Nanobody variants against a Marinimicrobia cohesin domain-containing protein

The target is a cohesin domain-containing protein from a Marinimicrobia bacterium, and the sequence used here may be just one domain of it. The site is a patch of beta strands bordered by loops and a short stretch of helix.

Target sequence: MGCGFQEKDINDEFDNPLGNIDSDCGLPAMIFKPSTHYLVPNEEFSAPLFLSDSLESDQLYGGFRATVFFDPNVLDLRDVRSSQFNENVNSMFFVDSSESGRIEIVGVFIDQVNLGAQGSNNVELAEFDFKVIGEGNDTLRLSRTFVEDCQTVSEGCELVDPDDNIIEIKSYTDAIIRAN

The binder is a 125-residue nanobody, which starts as: DVQLVESGGGLVNPGGSLRLSCAASGRPIITLVMGWFRQAPGKEREFVVAILANGRTKDAVSLEGRFTISRDNAKNTVYLQINSLRPEDTAVYYCASRELFRAGSTDYEESYDYWGQGTLVTVSS

Modelled complex:
Amino acid sequence: MGCGFQEKDINDEFDNPLGNIDSDCGLPAMIFKPSTHYLVPNEEFSAPLFLSDSLESDQLYGGFRATVFFDPNVLDLRDVRSSQFNENVNSMFFVDSSESGRIEIVGVFIDQVNLGAQGSNNVELAEFDFKVIGEGNDTLRLSRTFVEDCQTVSEGCELVDPDDNIIEIKSYTDAIIRAN
Amino acid sequence: DVQLVESGGGLVNPGGSLRLSCAASGRPIITLVMGWFRQAPGKEREFVVAILANGRTKDAVSLEGRFTISRDNAKNTVYLQINSLRPEDTAVYYCASRELFRAGSTDYEESYDYWGQGTLVTVSS
């Protein structure tokens, strides 16, 4: 068989494929912080995701979506939690992890007087709890279409104001995973 | 996919009131924007009212606040309360839904992905 099949190097695809090149493209930003995790096999850890905006911003936020990709051979998702969006705050928090290596989360404030999280320096949106199940490099990659010169197009990660108007995410910071 | 089934239409007298229901399935309505549209005979379909996931509402200014949307998340159902009915309110009323995170105004029918089959409201003299 004249097989043109070649095994792709999966480490290159998951080894922070965008290199965080759009992490300093202005605000608001959706960021993993800390952005690098040094781990060993069987270790459990949490990766917090934040909304970051200017301290001078008056922007109100009514909700968000985040879609995160990871290598399911390296990490096992154990839970996704949120302090901003839960049953004790009049809000909705939705998680879909049914597709291996892909996590979609949605957080929305529910019917309070003109609700939205006021923009601040860093607002925690969610925490992703993982267990390391394999060795190698990985990235918790926020879904977006790569463009040059800070022209990233949101695709699966969104912010909205309380009136359901889209707010453009300027910068993204993926989490880099080094499991050795 | 989302599936929408309207009910509660019928014949009513002018000045009366009516409540329409829209039962949704496939996804929780708290993950959707839900709206009501209507189409009178010989006219284009027009926006009536919508409810956002956060519970805020947007209504058509021309309808003078006579139309109120509400929802019951436990029953996955939205309601349209129509008050002070007039003969010009005679129309087929449609329930529609769309994703929360879409560009475009919630009063534009082109931004809605899923539609019910409609329920007829007739206001007689």

All structures and outcomes here come from prediction and may not match real binding. Residues are numbered sequentially along each chain, not by an antibody scheme. Every swap is in the binder, and each variant is built on the running best and compared with it.

1. The first variant makes p.Ala103Gly in CDR3. The starting design has no reliable docked position, so Ala103 has no contacts we can assign. The swap gives a predicted gain and becomes the running best. The nanobody now settles on the target, with Gly103 just grazing target Ile166. So light a contact hardly explains the gain; more likely, glycine lets the loop take a shape that alanine disfavors.

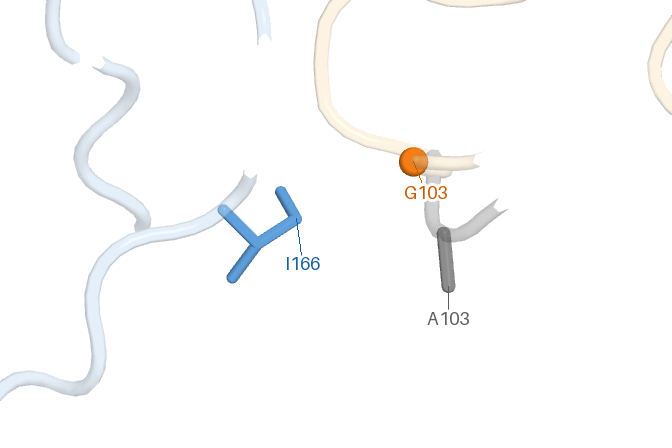
The p.Ala103Gly swap beside target Ile166, with the old side chain in gray, the new residue in orange and the target in blue. In every panel, a dashed line is a polar contact in that particular model; the discussion ignores those that don't recur across predictions.

2. Next come p.Ile30Phe, p.Leu52Trp, p.Lys58Gly and p.Arg98Thr. Ile30 rests on target Met92 and Leu52 on target Asp163 and Asp164, while Lys58 and Arg98 only brush Asp163 and Asp164, respectively. Predicted binding is essentially unchanged, and the running best stays. Phe30 extends to target Phe93 and Phe94, but Trp52 keeps only Asp164, and positions 58 and 98 make no lasting contact. Binder Arg56 trades its salt bridge with Asp163 for a hydrogen bond to that residue's backbone. Gains and losses may simply cancel.

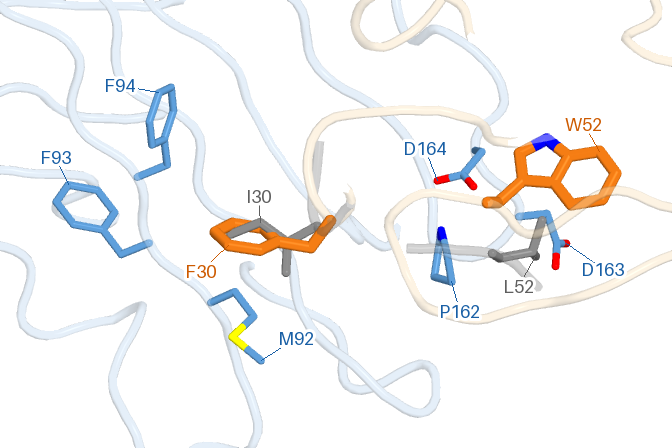
The p.Ile30Phe and p.Leu52Trp swaps, with target Met92 to Phe94 and Pro162 to Asp164.

3. This variant combines p.Phe101Val, p.Gly103Ala, p.Gly104Arg and p.Thr106Leu in CDR3. Phe101 lies across target Gly63, Phe64, Arg65, Val106, Glu158 and Val160. Gly103 skims Ile166, and the other two have no consistent partner. The result is a large predicted loss, with no dependable placement of the nanobody. Shrinking Phe101 and undoing the first swap are both plausible causes, which this variant cannot separate.

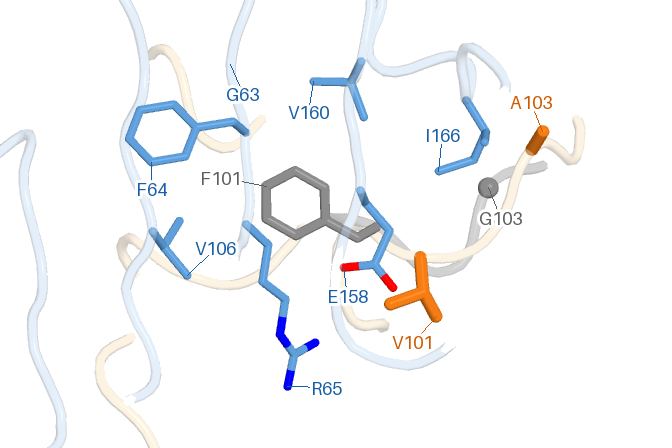
The p.Phe101Val and p.Gly103Ala swaps, with target Gly63 to Arg65, Val106, Glu158, Val160 and Ile166.

4. Here p.Phe101Val stands alone, replacing the ring that spans the target strands around Phe64, Val106 and Val160. The variant is predicted to bind far more weakly, and its docking is uncertain. This swap is therefore damaging by itself. Valine is hydrophobic, but it is short and branched, and probably cannot cover the surface that a flat ring does.

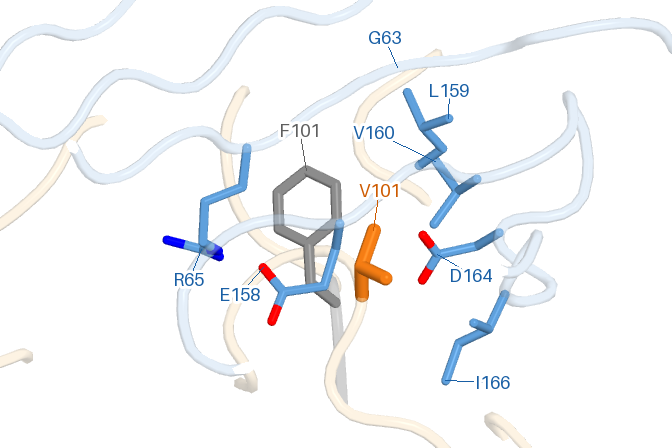
The p.Phe101Val swap near target Gly63, Arg65, Glu158 and Val160.

5. In CDR2, p.Asn54Ile replaces a side chain that hydrogen-bonds to the backbone of target Pro162. It is computed to be unfavorable and is not kept. No clear binding arrangement emerges. Isoleucine cannot make that hydrogen bond, and in this background apparently nothing makes up for it.

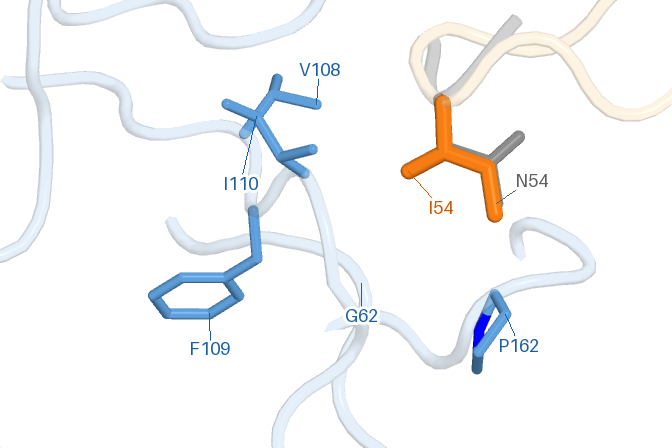
The p.Asn54Ile swap among target Gly62, Val108, Phe109, Ile110 and Pro162.

6. The swap p.Leu100Ile alters a CDR3 residue lying against target Asp164. The prediction is neutral, so leucine stays. Ile100 keeps the same contact, although binder Leu52 loses its own with Asp164. Neither isomer can pair with a carboxylate, which may be why exchanging them matters little.

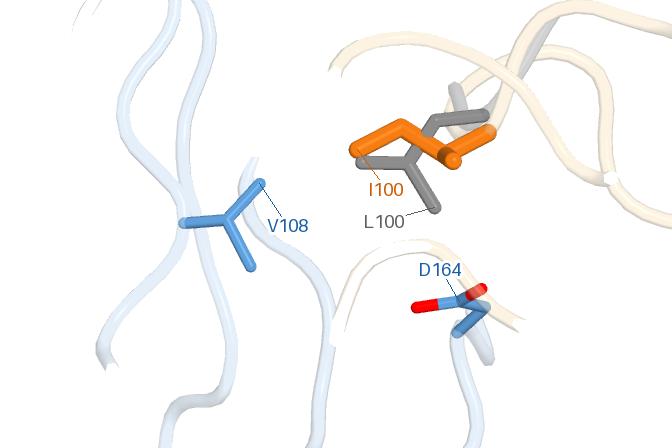
The p.Leu100Ile swap beside target Val108 and Asp164.

7. Four swaps arrive together: p.Arg27His, p.Leu52Val, p.Ala53Trp and p.Leu100Asn. Arg27 forms a salt bridge with target Glu104. The other three all meet target Asp164, Ala53 through a backbone hydrogen bond while also touching Val108. The set is predicted to impair binding severely, and the complex is no longer well defined. Tryptophan may be too large for so close an approach, and histidine is a poor substitute in a salt bridge, but neither is tested alone.

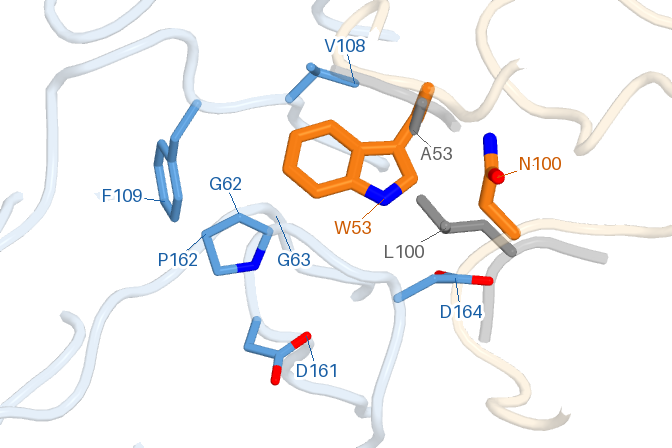
The p.Ala53Trp and p.Leu100Asn swaps, with target Gly62, Val108, Pro162 and Asp164.

8. The next variant carries p.Pro28Gly, p.Ile30Leu, p.Asn54Phe and p.Glu99Gln. Pro28 and Ile30 sit against target Phe94 and Met92, respectively, Asn54 bonds to the Pro162 backbone, and Glu99 lightly touches target Arg65. A predicted loss follows, and the docking becomes ambiguous. Removing the Asn54 hydrogen bond again could contribute, as could loosening CDR1 with a glycine or neutralizing the acid near Arg65.

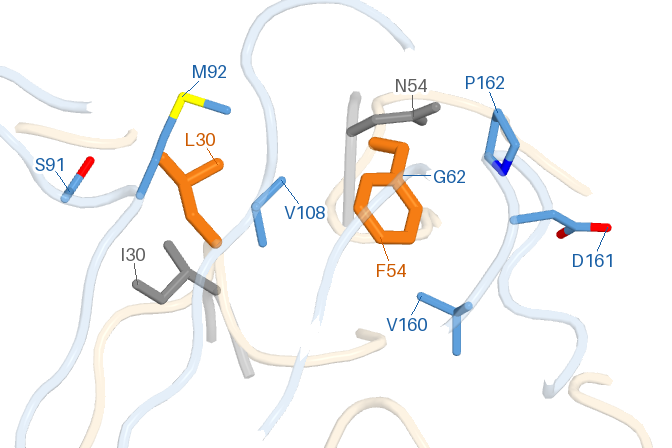
The p.Asn54Phe and p.Ile30Leu swaps, with target Gly62, Ser91, Met92, Val108 and Pro162.

9. Now p.Thr31Ser, p.Leu52Thr, p.Gly103Ala and p.Thr106Leu are combined. Thr31 contacts target Phe94 and Val106, Leu52 covers target Asp163 and Asp164, Gly103 is at the edge of Ile166, and binder Thr106 has no regular contact. The combination is computed to be strongly unfavorable and yields no convincing complex. Restoring Ala103 is a natural suspect, though smaller side chains at 31 and 52 could also cost packing.

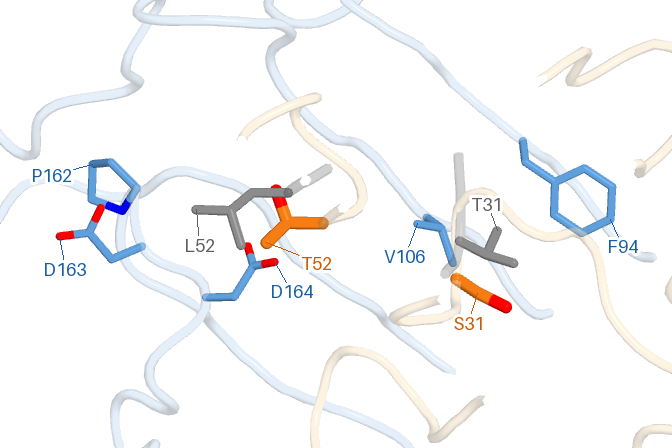
The p.Leu52Thr and p.Thr31Ser swaps, with target Phe94, Val106 and Pro162 to Asp164.

10. With p.Phe101Asp, an acid replaces the ring lying over target Val106, Val160 and their neighbors. The predicted loss is large, and the nanobody finds no settled position. One might expect aspartate to pair with target Arg65, but it gives up the ring's surface and would bring a negative charge near two valines and target Glu158.

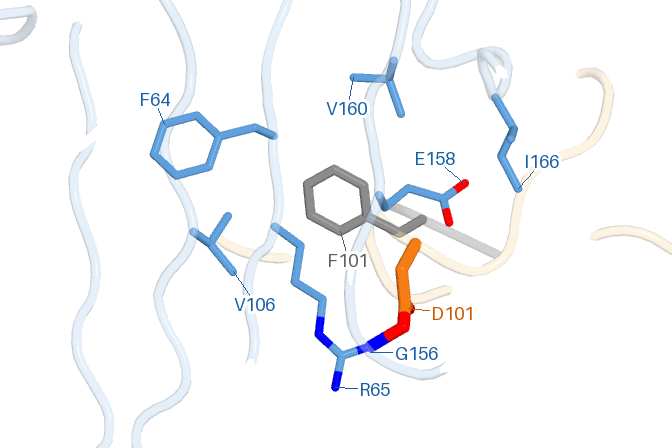
The p.Phe101Asp swap near target Phe64, Arg65, Val106, Glu158 and Val160.

11. This variant makes p.Arg27Tyr, p.Thr31Ile, p.Leu52Asn and p.Phe101Leu. On the target, the old residues engage Glu104, the Phe94 and Val106 pair, the Asp163 and Asp164 pair, and the strand surface around Val160, in that order. Binding is predicted to be much weaker, with no trustworthy geometry. A salt bridge and the aromatic ring go at once, so the loss cannot be pinned on one swap.

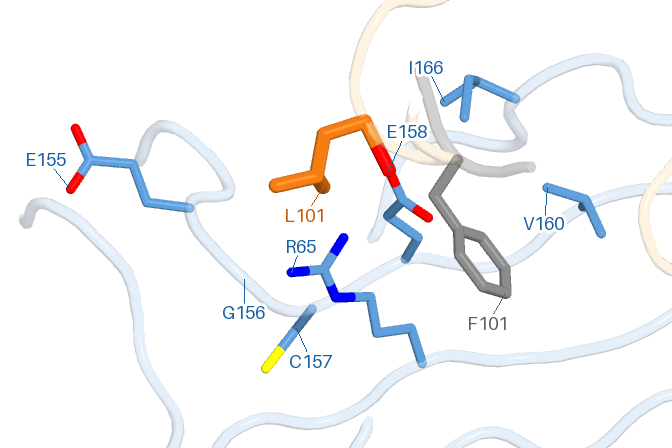
The p.Phe101Leu swap near target Arg65, Glu158, Val160 and Ile166.

12. Here p.Ile30Leu and p.Arg56His accompany p.Phe101Leu and p.Gly103Ala. Ile30 touches target Met92, Arg56 makes a salt bridge with target Asp163, Phe101 covers the strands, and Gly103 grazes Ile166. Together they are predicted to impair binding greatly, and the interface cannot be placed. The changes at 101 and 103 echo earlier losses, and a mostly neutral histidine would probably weaken the pairing with Asp163.

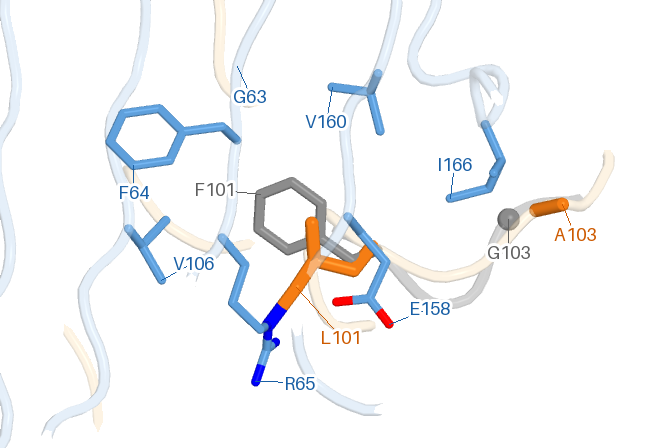
The p.Phe101Leu and p.Gly103Ala swaps, with target Gly63 to Arg65, Val106, Glu158, Val160 and Ile166.

13. The single swap p.Gly103Asn adds a side chain where glycine only just reaches target Ile166. This variant is predicted to bind more weakly and is dropped, even though Asn103 makes fuller contact with Ile166. Since alanine and asparagine both fare worse than glycine, the position probably benefits more from backbone freedom or compactness than from added contact.

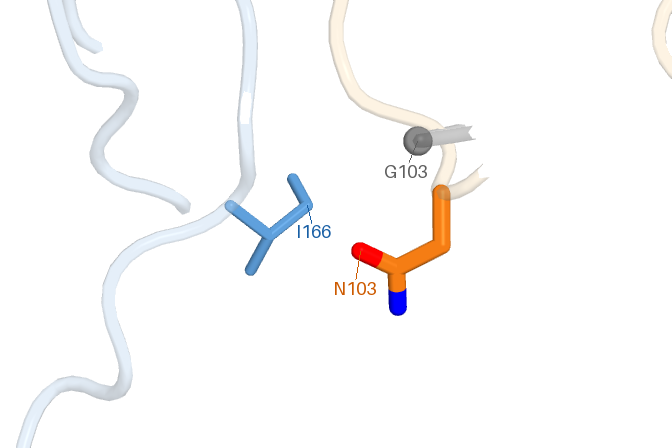
The p.Gly103Asn swap beside target Ile166.

14. Farther along CDR3, p.Tyr108Ser replaces a binder residue with no persistent target contact. The swap is computed to be favorable and joins Gly103 in the running best. Ser108 has no regular partner either, so the contacts do not explain the gain. An indirect effect on loop shape is possible.

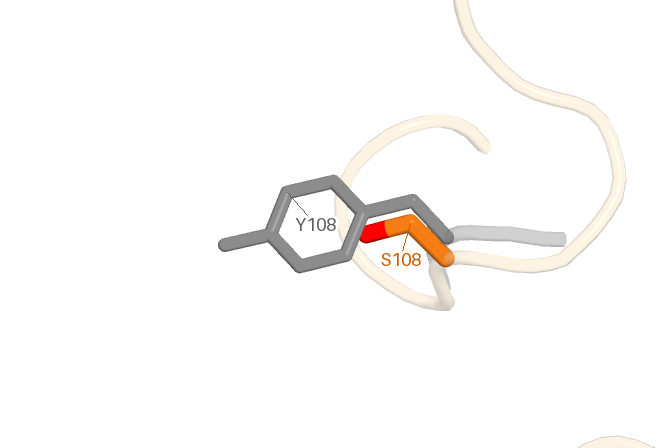
The p.Tyr108Ser swap, with no target residue close enough to be drawn.

15. The next set is p.Val33Ser, p.Asn54Ile, p.Glu99Asp and p.Leu100Lys. In the running best, Val33 lies against target Asp164, Leu100 touches target Val160 and Asp164, Asn54 bonds to the Pro162 backbone, and Glu99 has no stable partner. The predicted gain is large, and all four are carried forward. Ser33 now hydrogen-bonds to Asp164, and Lys100 forms a salt bridge with it while lying along target Val108 and Val160. Asp99 pairs with target Arg65. Ile54 nestles among target Gly62, Phe109, Ile110, Asp111, Gln112 and Pro162. Nearby, binder Ala53 shifts from Val108 to Gly62 and Pro162, and binder Arg56 moves a hydrogen bond from the Pro162 backbone to Gln112. Giving Asp164 polar partners in place of hydrophobic ones is a likely benefit, though no swap can be credited individually. Ile54 was unfavorable alone in variant 5, so its fit seems to depend on the surrounding residues.

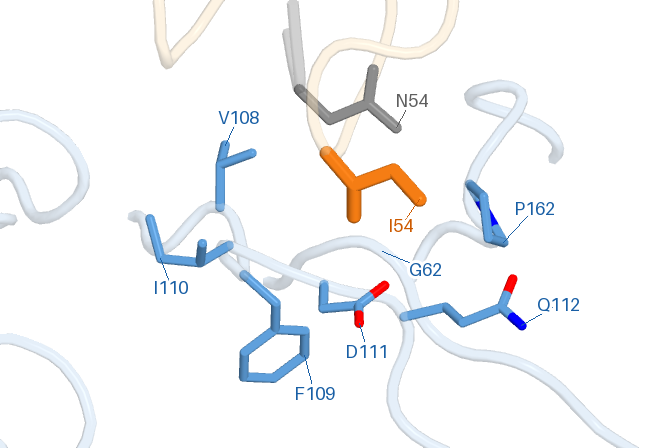
The p.Asn54Ile swap among target Gly62, Val108 to Gln112 and Pro162.

16. On this new background, p.Ala53Tyr enlarges a residue that touches target Gly62 and Pro162 and hydrogen-bonds through its backbone to Asp164. The variant is predicted to bind far more weakly and has no well-defined docking. There is probably no room for a ring where the two chains come so close, which also fits the tryptophan-containing variant 7.

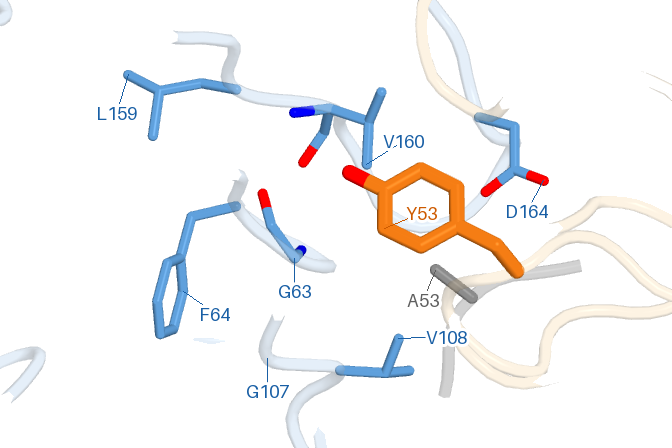
The p.Ala53Tyr swap laid onto the earlier design's pose, with target Gly63, Phe64, Val108, Val160 and Asp164.

17. The swap p.Phe101Tyr adds a hydroxyl to the ring contacting target Phe64, Arg65, Val106, Glu158 and Val160. It brings a large predicted loss and is not kept. Tyr101 retains all those contacts and even hydrogen-bonds to the Phe64 backbone, but binder Ile54 loses touch with target Phe109, Ile110 and Asp111. Accommodating the hydroxyl may shift the nanobody enough to loosen CDR2.

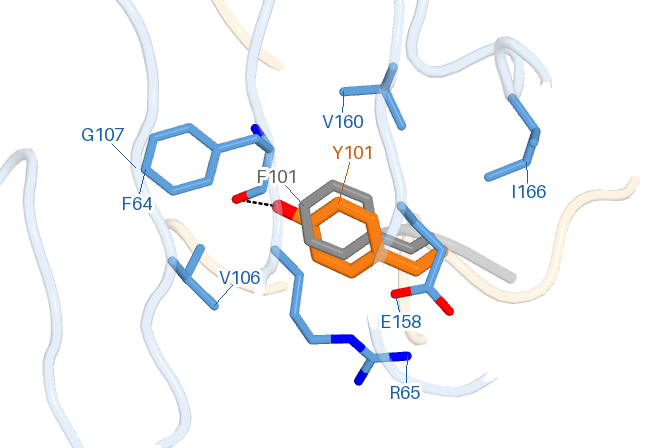
The p.Phe101Tyr swap among target Phe64, Arg65, Val106, Glu158 and Val160.

The best design overall is variant 15, which carries p.Val33Ser, p.Asn54Ile, p.Glu99Asp, p.Leu100Lys, p.Ala103Gly and p.Tyr108Ser. It is predicted to bind far more tightly than the start, through a confidently modelled interface.

Final sequence: DVQLVESGGGLVNPGGSLRLSCAASGRPIITLSMGWFRQAPGKEREFVVAILAIGRTKDAVSLEGRFTISRDNAKNTVYLQINSLRPEDTAVYYCASRDKFRGGSTDSEESYDYWGQGTLVTVSS

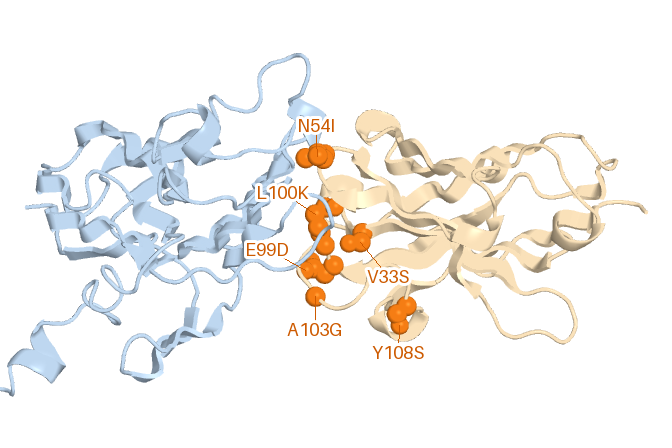
The whole final complex, with the target in pale blue, the binder in pale orange and the side chains that differ from the start as orange spheres.

Against this target, the predictions favor phenylalanine at binder position 101, lying across target Phe64, Arg65, Val106, Glu158 and Val160. They favor a small residue at 53, glycine at 103 and, for unclear reasons, serine over tyrosine at 108. As a group, they favor Ser33 and Lys100 around target Asp164, Asp99 opposite target Arg65, and Ile54 against the target's Phe109 to Gln112 loop.

The other contacts are less directly tested. Binder Pro28, Ile30 and Thr31 cover the target's hydrophobic Met92 to Phe94 patch, and Leu52 lies over Asp163 and Asp164. Binder Arg56 and Arg27 pair with target Asp163 and Glu104, although Arg27 also sits near the like charge of Arg65.

The predictions argue against shrinking, charging or hydroxylating the side chain at 101, placing a ring at 53, adding a side chain at 103, or introducing Ile54 without its accompanying swaps. They also show that an extra local contact need not help when the rest of the interface has to accommodate it.